# Two helices against a thiamine-binding protein domain

A tryptophan in a loop marked one side of the binding site, with a histidine-bearing strand and an acidic loop beyond it. The target was a thiamine-binding protein domain-containing protein from Rhizobiaceae, and its partner a 77-residue minibinder. All structures and outcomes here came from a structural model: plausible predictions, unverified by measurement.

Target sequence: MTFDPLKALANYSQAECSVQFWVEGDAPSLFPSLEEAVIFARDNGAGWKDVEITVHLEREDISYATGKTRMLIETLRRRPT

Starting binder: SPEAGETAAERRRRKRRALLYVAFAVLPESRRANPDPEFGKRAWKRLLAVVYEFLRRGRFDPEAFRRRGEEVLRELQ

Modelled complex:
Amino acid sequence: MTFDPLKALANYSQAECSVQFWVEGDAPSLFPSLEEAVIFARDNGAGWKDVEITVHLEREDISYATGKTRMLIETLRRRPT
Amino acid sequence: SPEAGETAAERRRRKRRALLYVAFAVLPESRRANPDPEFGKRAWKRLLAVVYEFLRRGRFDPEAFRRRGEEVLRELQ
Repeated sequence: MTFDPLKALANYSQAECSVQFWVEGDAPSLFPSLEEAVIFARDNGAGWKDVEITVHLEREDISYATGKTRMLIETLRRRPT
Repeated sequence: SPEAGETAAERRRRKRRALLYVAFAVLPESRRANPDPEFGKRAWKRLLAVVYEFLRRGRFDPEAFRRRGEEVLRELQ
């Protein structure tokens, strides 16, 4: 099974997501889409060693730790906006 | 309010209220008491499970949620 960041961004375009950097003083930030969460992680994660995006679905949560979050960020960088 | 007849919009608002309470009240307090990032990650996961328990029950009671969250976090110690 291979993680597909483009598919994730499309699938969770209307899912509430949270972002945490797991550093002292950090609290979760909430966003109405995966794209907005990824943009926030991109813009506020410079120098951070640890990041997690959580997709809050109706009956489960999906977690993207540092590696997958970096793949999502790179995917956004490559897309035309 | 009554559990029966909840609309999808009402359920989404309850979920968001519970998530905000975890994010801005329960988790930060526990992380100040134990700043280990690995504790924070475990606490987050367990508290999200408590959110789903409360979504199934049809209404959000902050005091019951806080007590259940504290029980769960004590188990992580």

That tryptophan was target W22, and binder R31, K41 and W44 gathered around it. Binder R11 and R16, on helix 1, paired with target E58 and E16. Each step mutated the running best, which at first was this starting binder.

## 1. W44K

W44K, on helix 2, ranked far worse than the start. The tryptophan had lain against target S18, Q20, W22, P28 and H56 and hydrogen-bonded to T54. With lysine, no reliable binding mode emerged, probably because a slim, charged chain could not cover that broad surface.

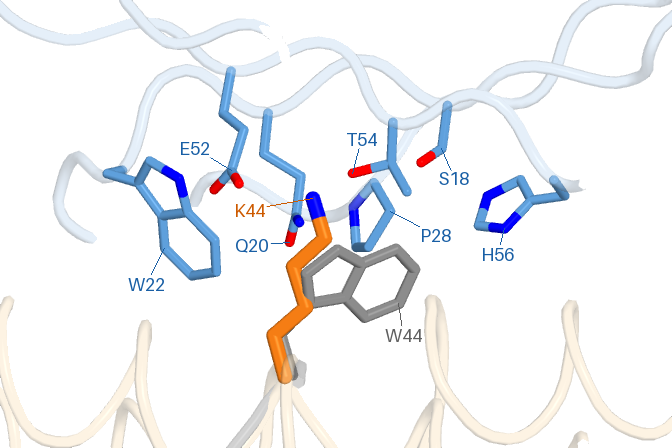
W44K laid onto the earlier pose, with the old side chain gray, the new one orange and target residues, including W22, T54 and H56, blue. Dashes in these pictures mark polar contacts in a single prediction; a bond that most other predictions lack is treated as absent in the text.

## 2. G40L

G40L was predicted to be strongly deleterious. The glycine, a turn from binder W44, had just grazed target W22, and the leucine variant could not be placed with confidence. There may have been little room for a side chain.

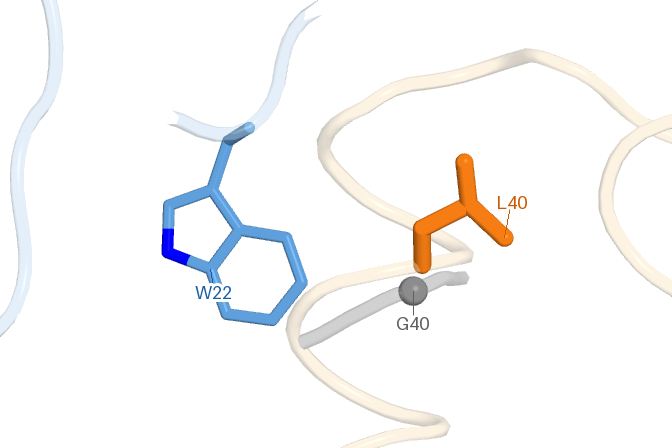
G40L beside target W22.

## 3. L19K/L20W

With L19K/L20W on helix 1, predicted affinity fell. The lysine stayed against target H56, adding a hydrogen bond to it and a salt bridge to D61, while the tryptophan kept the contact with target L30. However, binder K15 lost target H56, and binder L48 lost target D61. The new bonds perhaps came at their neighbours' expense.

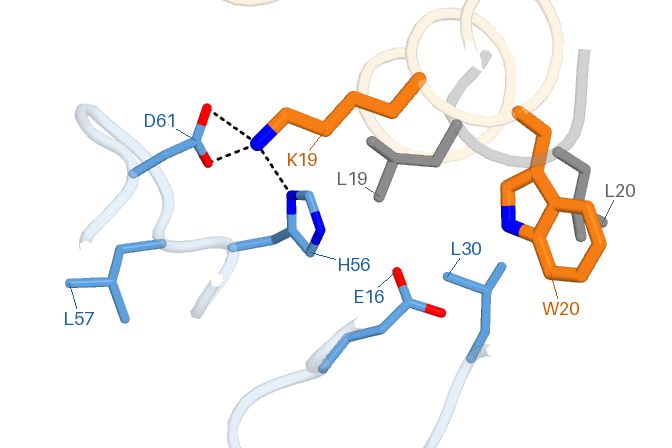
L19K/L20W with target L30, H56 and D61.

## 4. W44L

Predicted affinity dropped sharply with W44L. No dependable pose replaced the one in which the indole had spanned target W22 to H56. Hydrophobicity alone was apparently insufficient, since leucine offered neither a flat ring nor a hydrogen-bond donor.

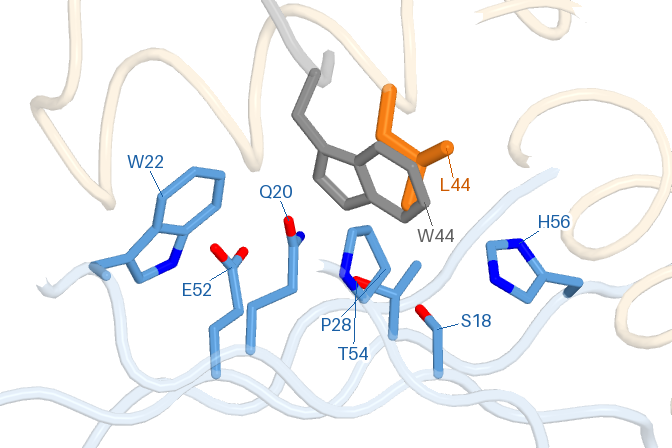
W44L laid onto the earlier pose, among target W22, P28, T54 and H56.

## 5. Y52R/L55V

Y52R/L55V, on helix 2, ranked far better and became the running best. The tyrosine had lain along target E58 to D61, hydrogen-bonding to D61 and the backbone of L57 and E60. Arginine rested against target E60 and formed a salt bridge with D61, which binder K15 also engaged as it left target H56. The valine only brushed target E58, where leucine had made no steady contact. Positive charge plausibly suited this acidic stretch, though the step did not separate the mutations.

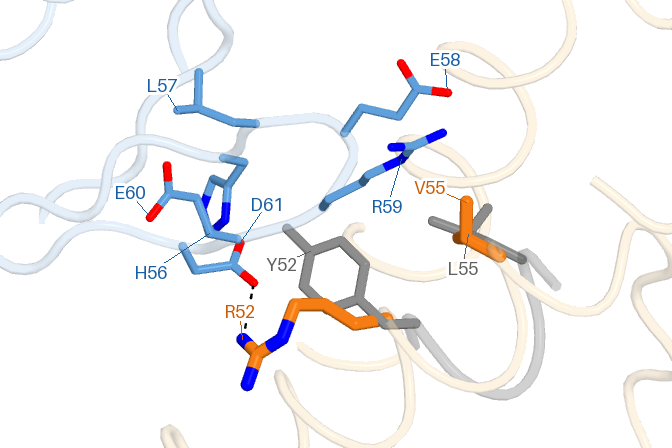
Y52R/L55V along target H56 to D61.

## 6. G40W

G40W ranked worse than the new running best. Where glycine had skimmed target W22, tryptophan pressed against W22, V23 and E24, but the binder shifted. Binder R16 and R17 gained contacts with target H56 and E16, while binder R11 and K15 lost their bonds to target E58 and L57. The extra bulk seemed to fit only by displacing the binder.

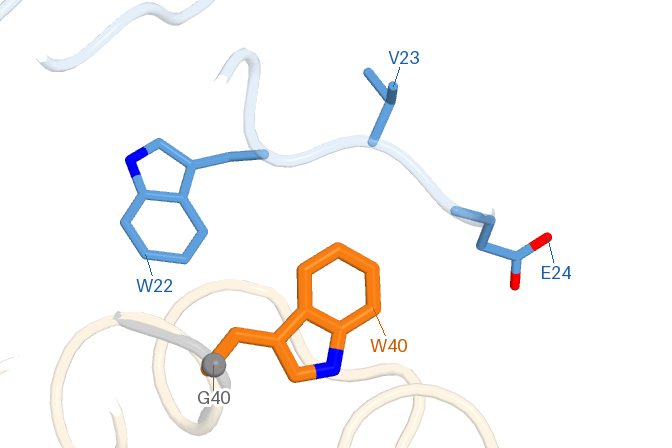
G40W with target W22, V23 and E24.

## 7. K41H

K41H, on helix 2, was predicted to be deleterious. Histidine still leaned on target W22, but the salt bridge to target D50 became a hydrogen bond. Binder E38 no longer sat near that like-charged aspartate, yet this relief apparently did not repay the lost charge pair.

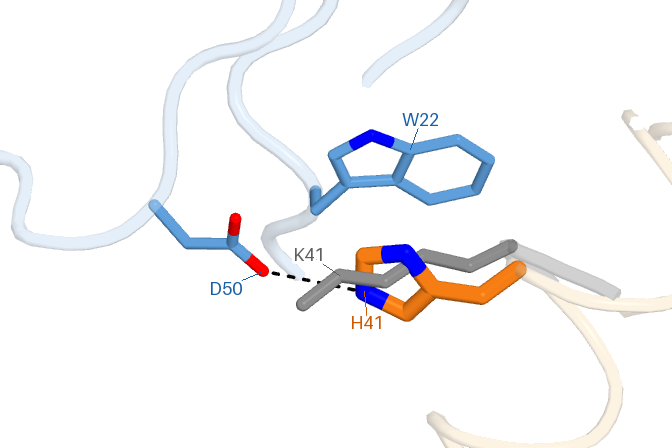
K41H beside target W22 and D50.

## 8. R16K/L48V

R16K/L48V lowered predicted affinity. The arginine's salt bridge with target E16 dwindled to a glancing lysine contact, whereas valine retained leucine's contacts with target H56 and D61. Among other rearrangements, binder K15 lost its bridge to target D61. Lysine's shorter reach may have mattered, but neither mutation was tested alone.

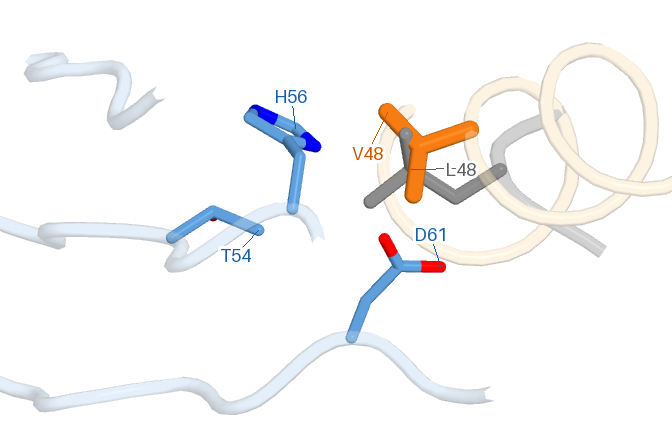
L48V with target T54, H56 and D61.

## 9. K41M/R52E

K41M/R52E ranked far worse. The original residues had formed salt bridges with target D50 and D61, and without them no convincing complex appeared. Methionine removed a positive charge and glutamate reversed another, probably inviting repulsion from the acidic loop.

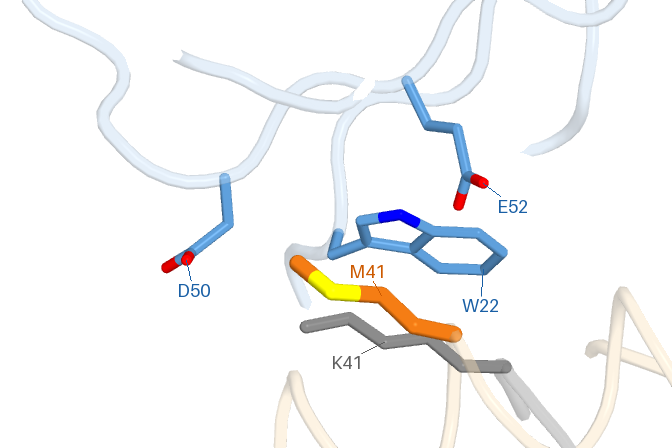
K41M near target W22, D50 and E52.

## 10. K15A

Predicted affinity fell steeply with K15A, on helix 1. Lysine had bonded to target D61 and the L57 backbone, while alanine made no lasting contact. The binder moved, and its R12 replaced R11 as the partner of target E58, suggesting that the lysine had helped hold the earlier pose.

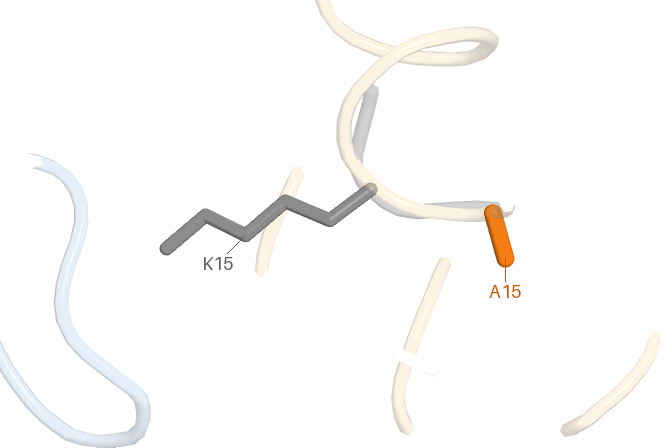
K15A, with the old binder laid onto the new pose and no target residue close enough to draw.

## 11. W44L

W44L, now alongside Y52R/L55V, again ranked far worse. Tryptophan had still touched target S18, W22, P28 and H56 and bonded to T54, and leucine again left the pose uncertain. The added salt bridges seemingly could not make up for the ring.

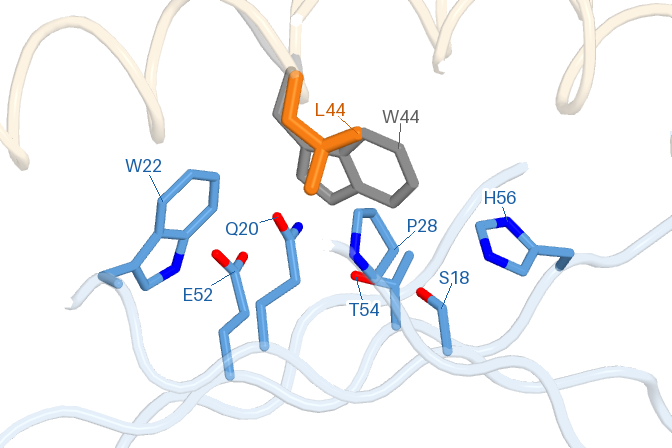
W44L laid onto the earlier pose, with target S18, W22, P28 and H56.

## 12. R31K/G40S

R31K/G40S was predicted to be strongly deleterious. The helix 1 arginine had rested on target W22 while hydrogen-bonding to the backbone of V23 and D26. Lysine kept only the D26 bond, and serine, like glycine, hardly met target W22. Losing arginine's flat, branched tip was a plausible cause, though serine could have contributed, given the other results at binder position 40.

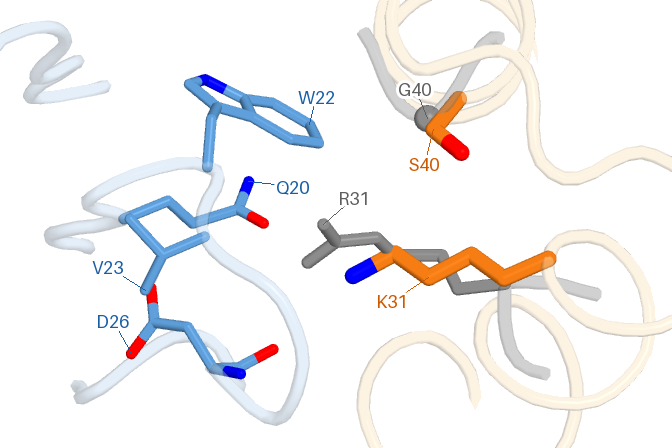
R31K/G40S with target W22, V23 and D26.

## 13. R16V

R16V brought a large fall in predicted affinity. Arginine had lain against target E16 in a salt bridge, and the valine variant found no trustworthy pose. Together with step 8, this suggested that both length and charge counted here.

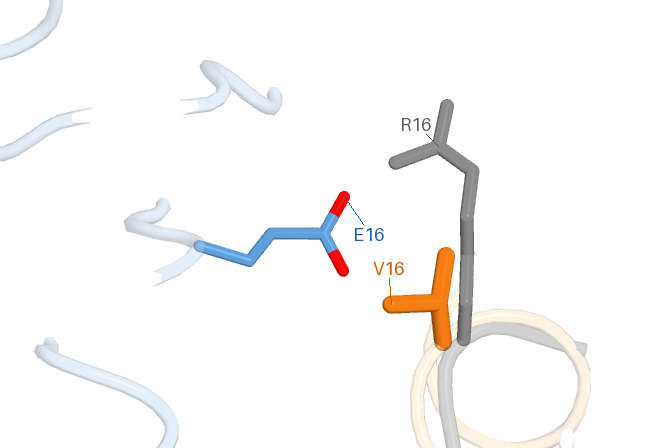
R16V laid onto the earlier pose, beside target E16.

## 14. P28R

P28R, in the binder's helix 1, ranked better and became the running best. Neither proline nor arginine touched the target steadily, so direct contacts did not explain the gain. Elsewhere, binder R12 took over target E58 from binder R11, binder R13 and R17 reached target Q14 and E16, and binder K15 released the target L57 backbone. Removing a proline may have let the helix settle differently.

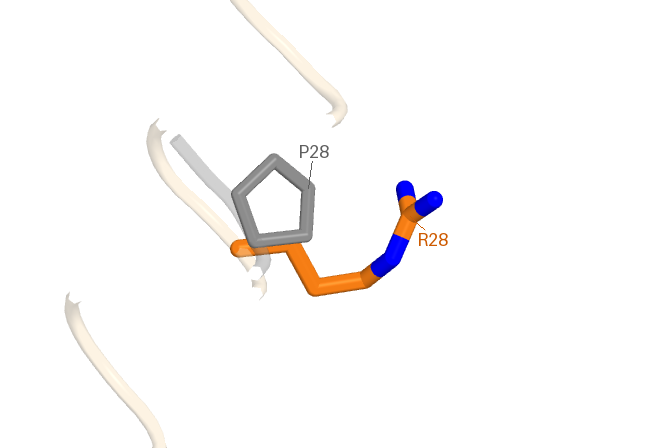
Binder mutation P28R, with no target residue close enough to draw.

## 15. R13Q/W44Y

R13Q/W44Y was predicted to be neutral and was not carried forward. Glutamine gave up arginine's hydrogen bond to the target Q14 backbone and only grazed E16. Tyrosine stayed against target W22 and P28, lost H56, and hydrogen-bonded to S18 instead of T54. Either both mutations were tolerated or their effects cancelled.

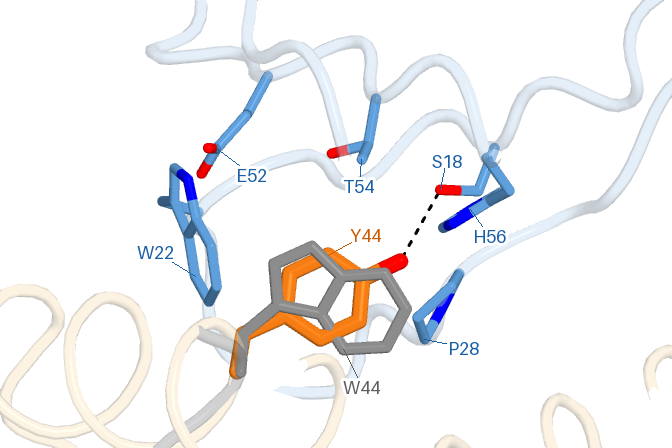
W44Y among target S18, W22, P28 and T54.

## 16. W44Y

W44Y alone ranked about the same as the running best, which stayed in place. Tyrosine again met target W22 and P28 and traded the T54 hydrogen bond for one to S18. Unlike lysine or leucine, an aromatic ring with a polar group appeared sufficient. By inference, R13Q had also cost little.

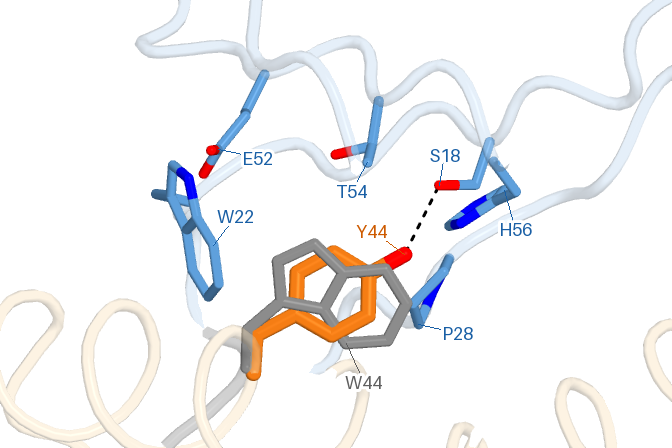
W44Y with target S18, W22, P28 and H56.

## 17. A9H

A9H, early in helix 1, left predicted affinity essentially unchanged and was not kept. Neither residue made a steady target contact. Binder W44 and R52 picked up packing with target S18 and D61, without evident benefit.

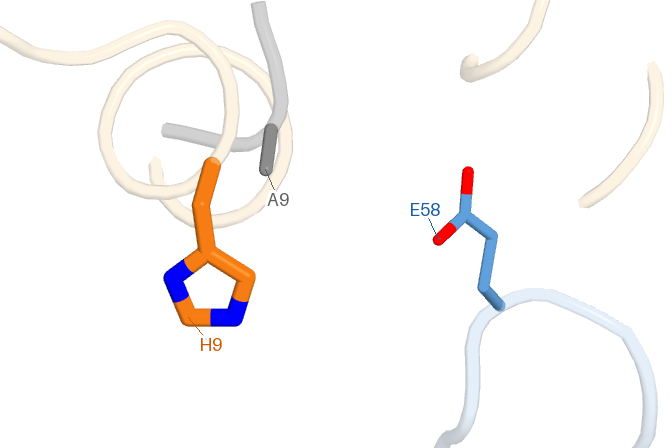
A9H with target E58.

## 18. R31W/R52Y

R31W/R52Y ranked far worse. Binder R31 had engaged target W22, V23 and D26, and binder R52 target R59, E60 and D61, but neither aromatic replacement held a contact. The pose shifted, and binder W44 and L48 both lost target H56. Tyrosine had reached the acidic loop in the starting design, so its detachment here may have reflected that shift.

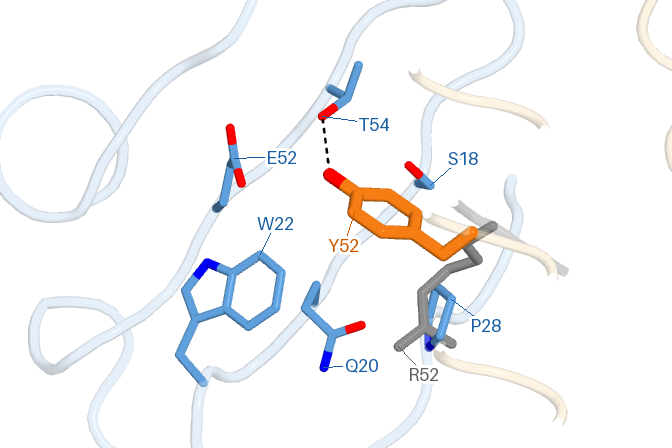
R52Y, with the old binder laid onto the new pose, near target S18, Q20, W22 and T54.

## What the target wanted

The best design overall carried P28R/Y52R/L55V. It ranked far better than the start, and its interface was predicted with confidence.

Final binder: SPEAGETAAERRRRKRRALLYVAFAVLRESRRANPDPEFGKRAWKRLLAVVREFVRRGRFDPEAFRRRGEEVLRELQ

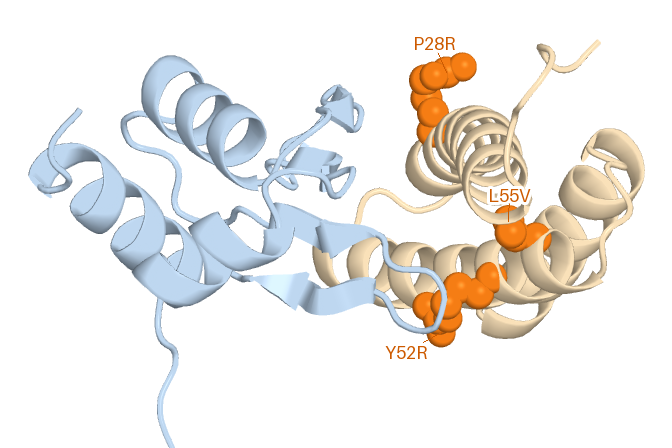
The final complex, with the target pale blue, the binder pale orange and the side chains of P28R/Y52R/L55V as orange spheres.

The predictions favored a hydrogen-bonding aromatic at binder position 44, either tryptophan or tyrosine, against target W22 and P28. Around target W22 they preferred arginine at binder position 31, reaching the loop backbone, and glycine at 40. Binder L20 and L48 covered target H56 in the final model, while binder Y21 and F24 covered target L30.

They also favored long, positive side chains facing the target's acids: binder K41 at target D50 and binder R52 at target D61, joined in the final pose by binder R12 and R17 at target E58 and E16. Binder K15 and R16 mattered before the helix 1 contacts rearranged, but were not retested afterwards. Arginine ranked above proline at binder position 28 without steadily touching the target.

The changes to avoid, by these predictions, were leucine or lysine at binder position 44, bulk at 40, and removing or reversing the positive charges paired with the target's acids.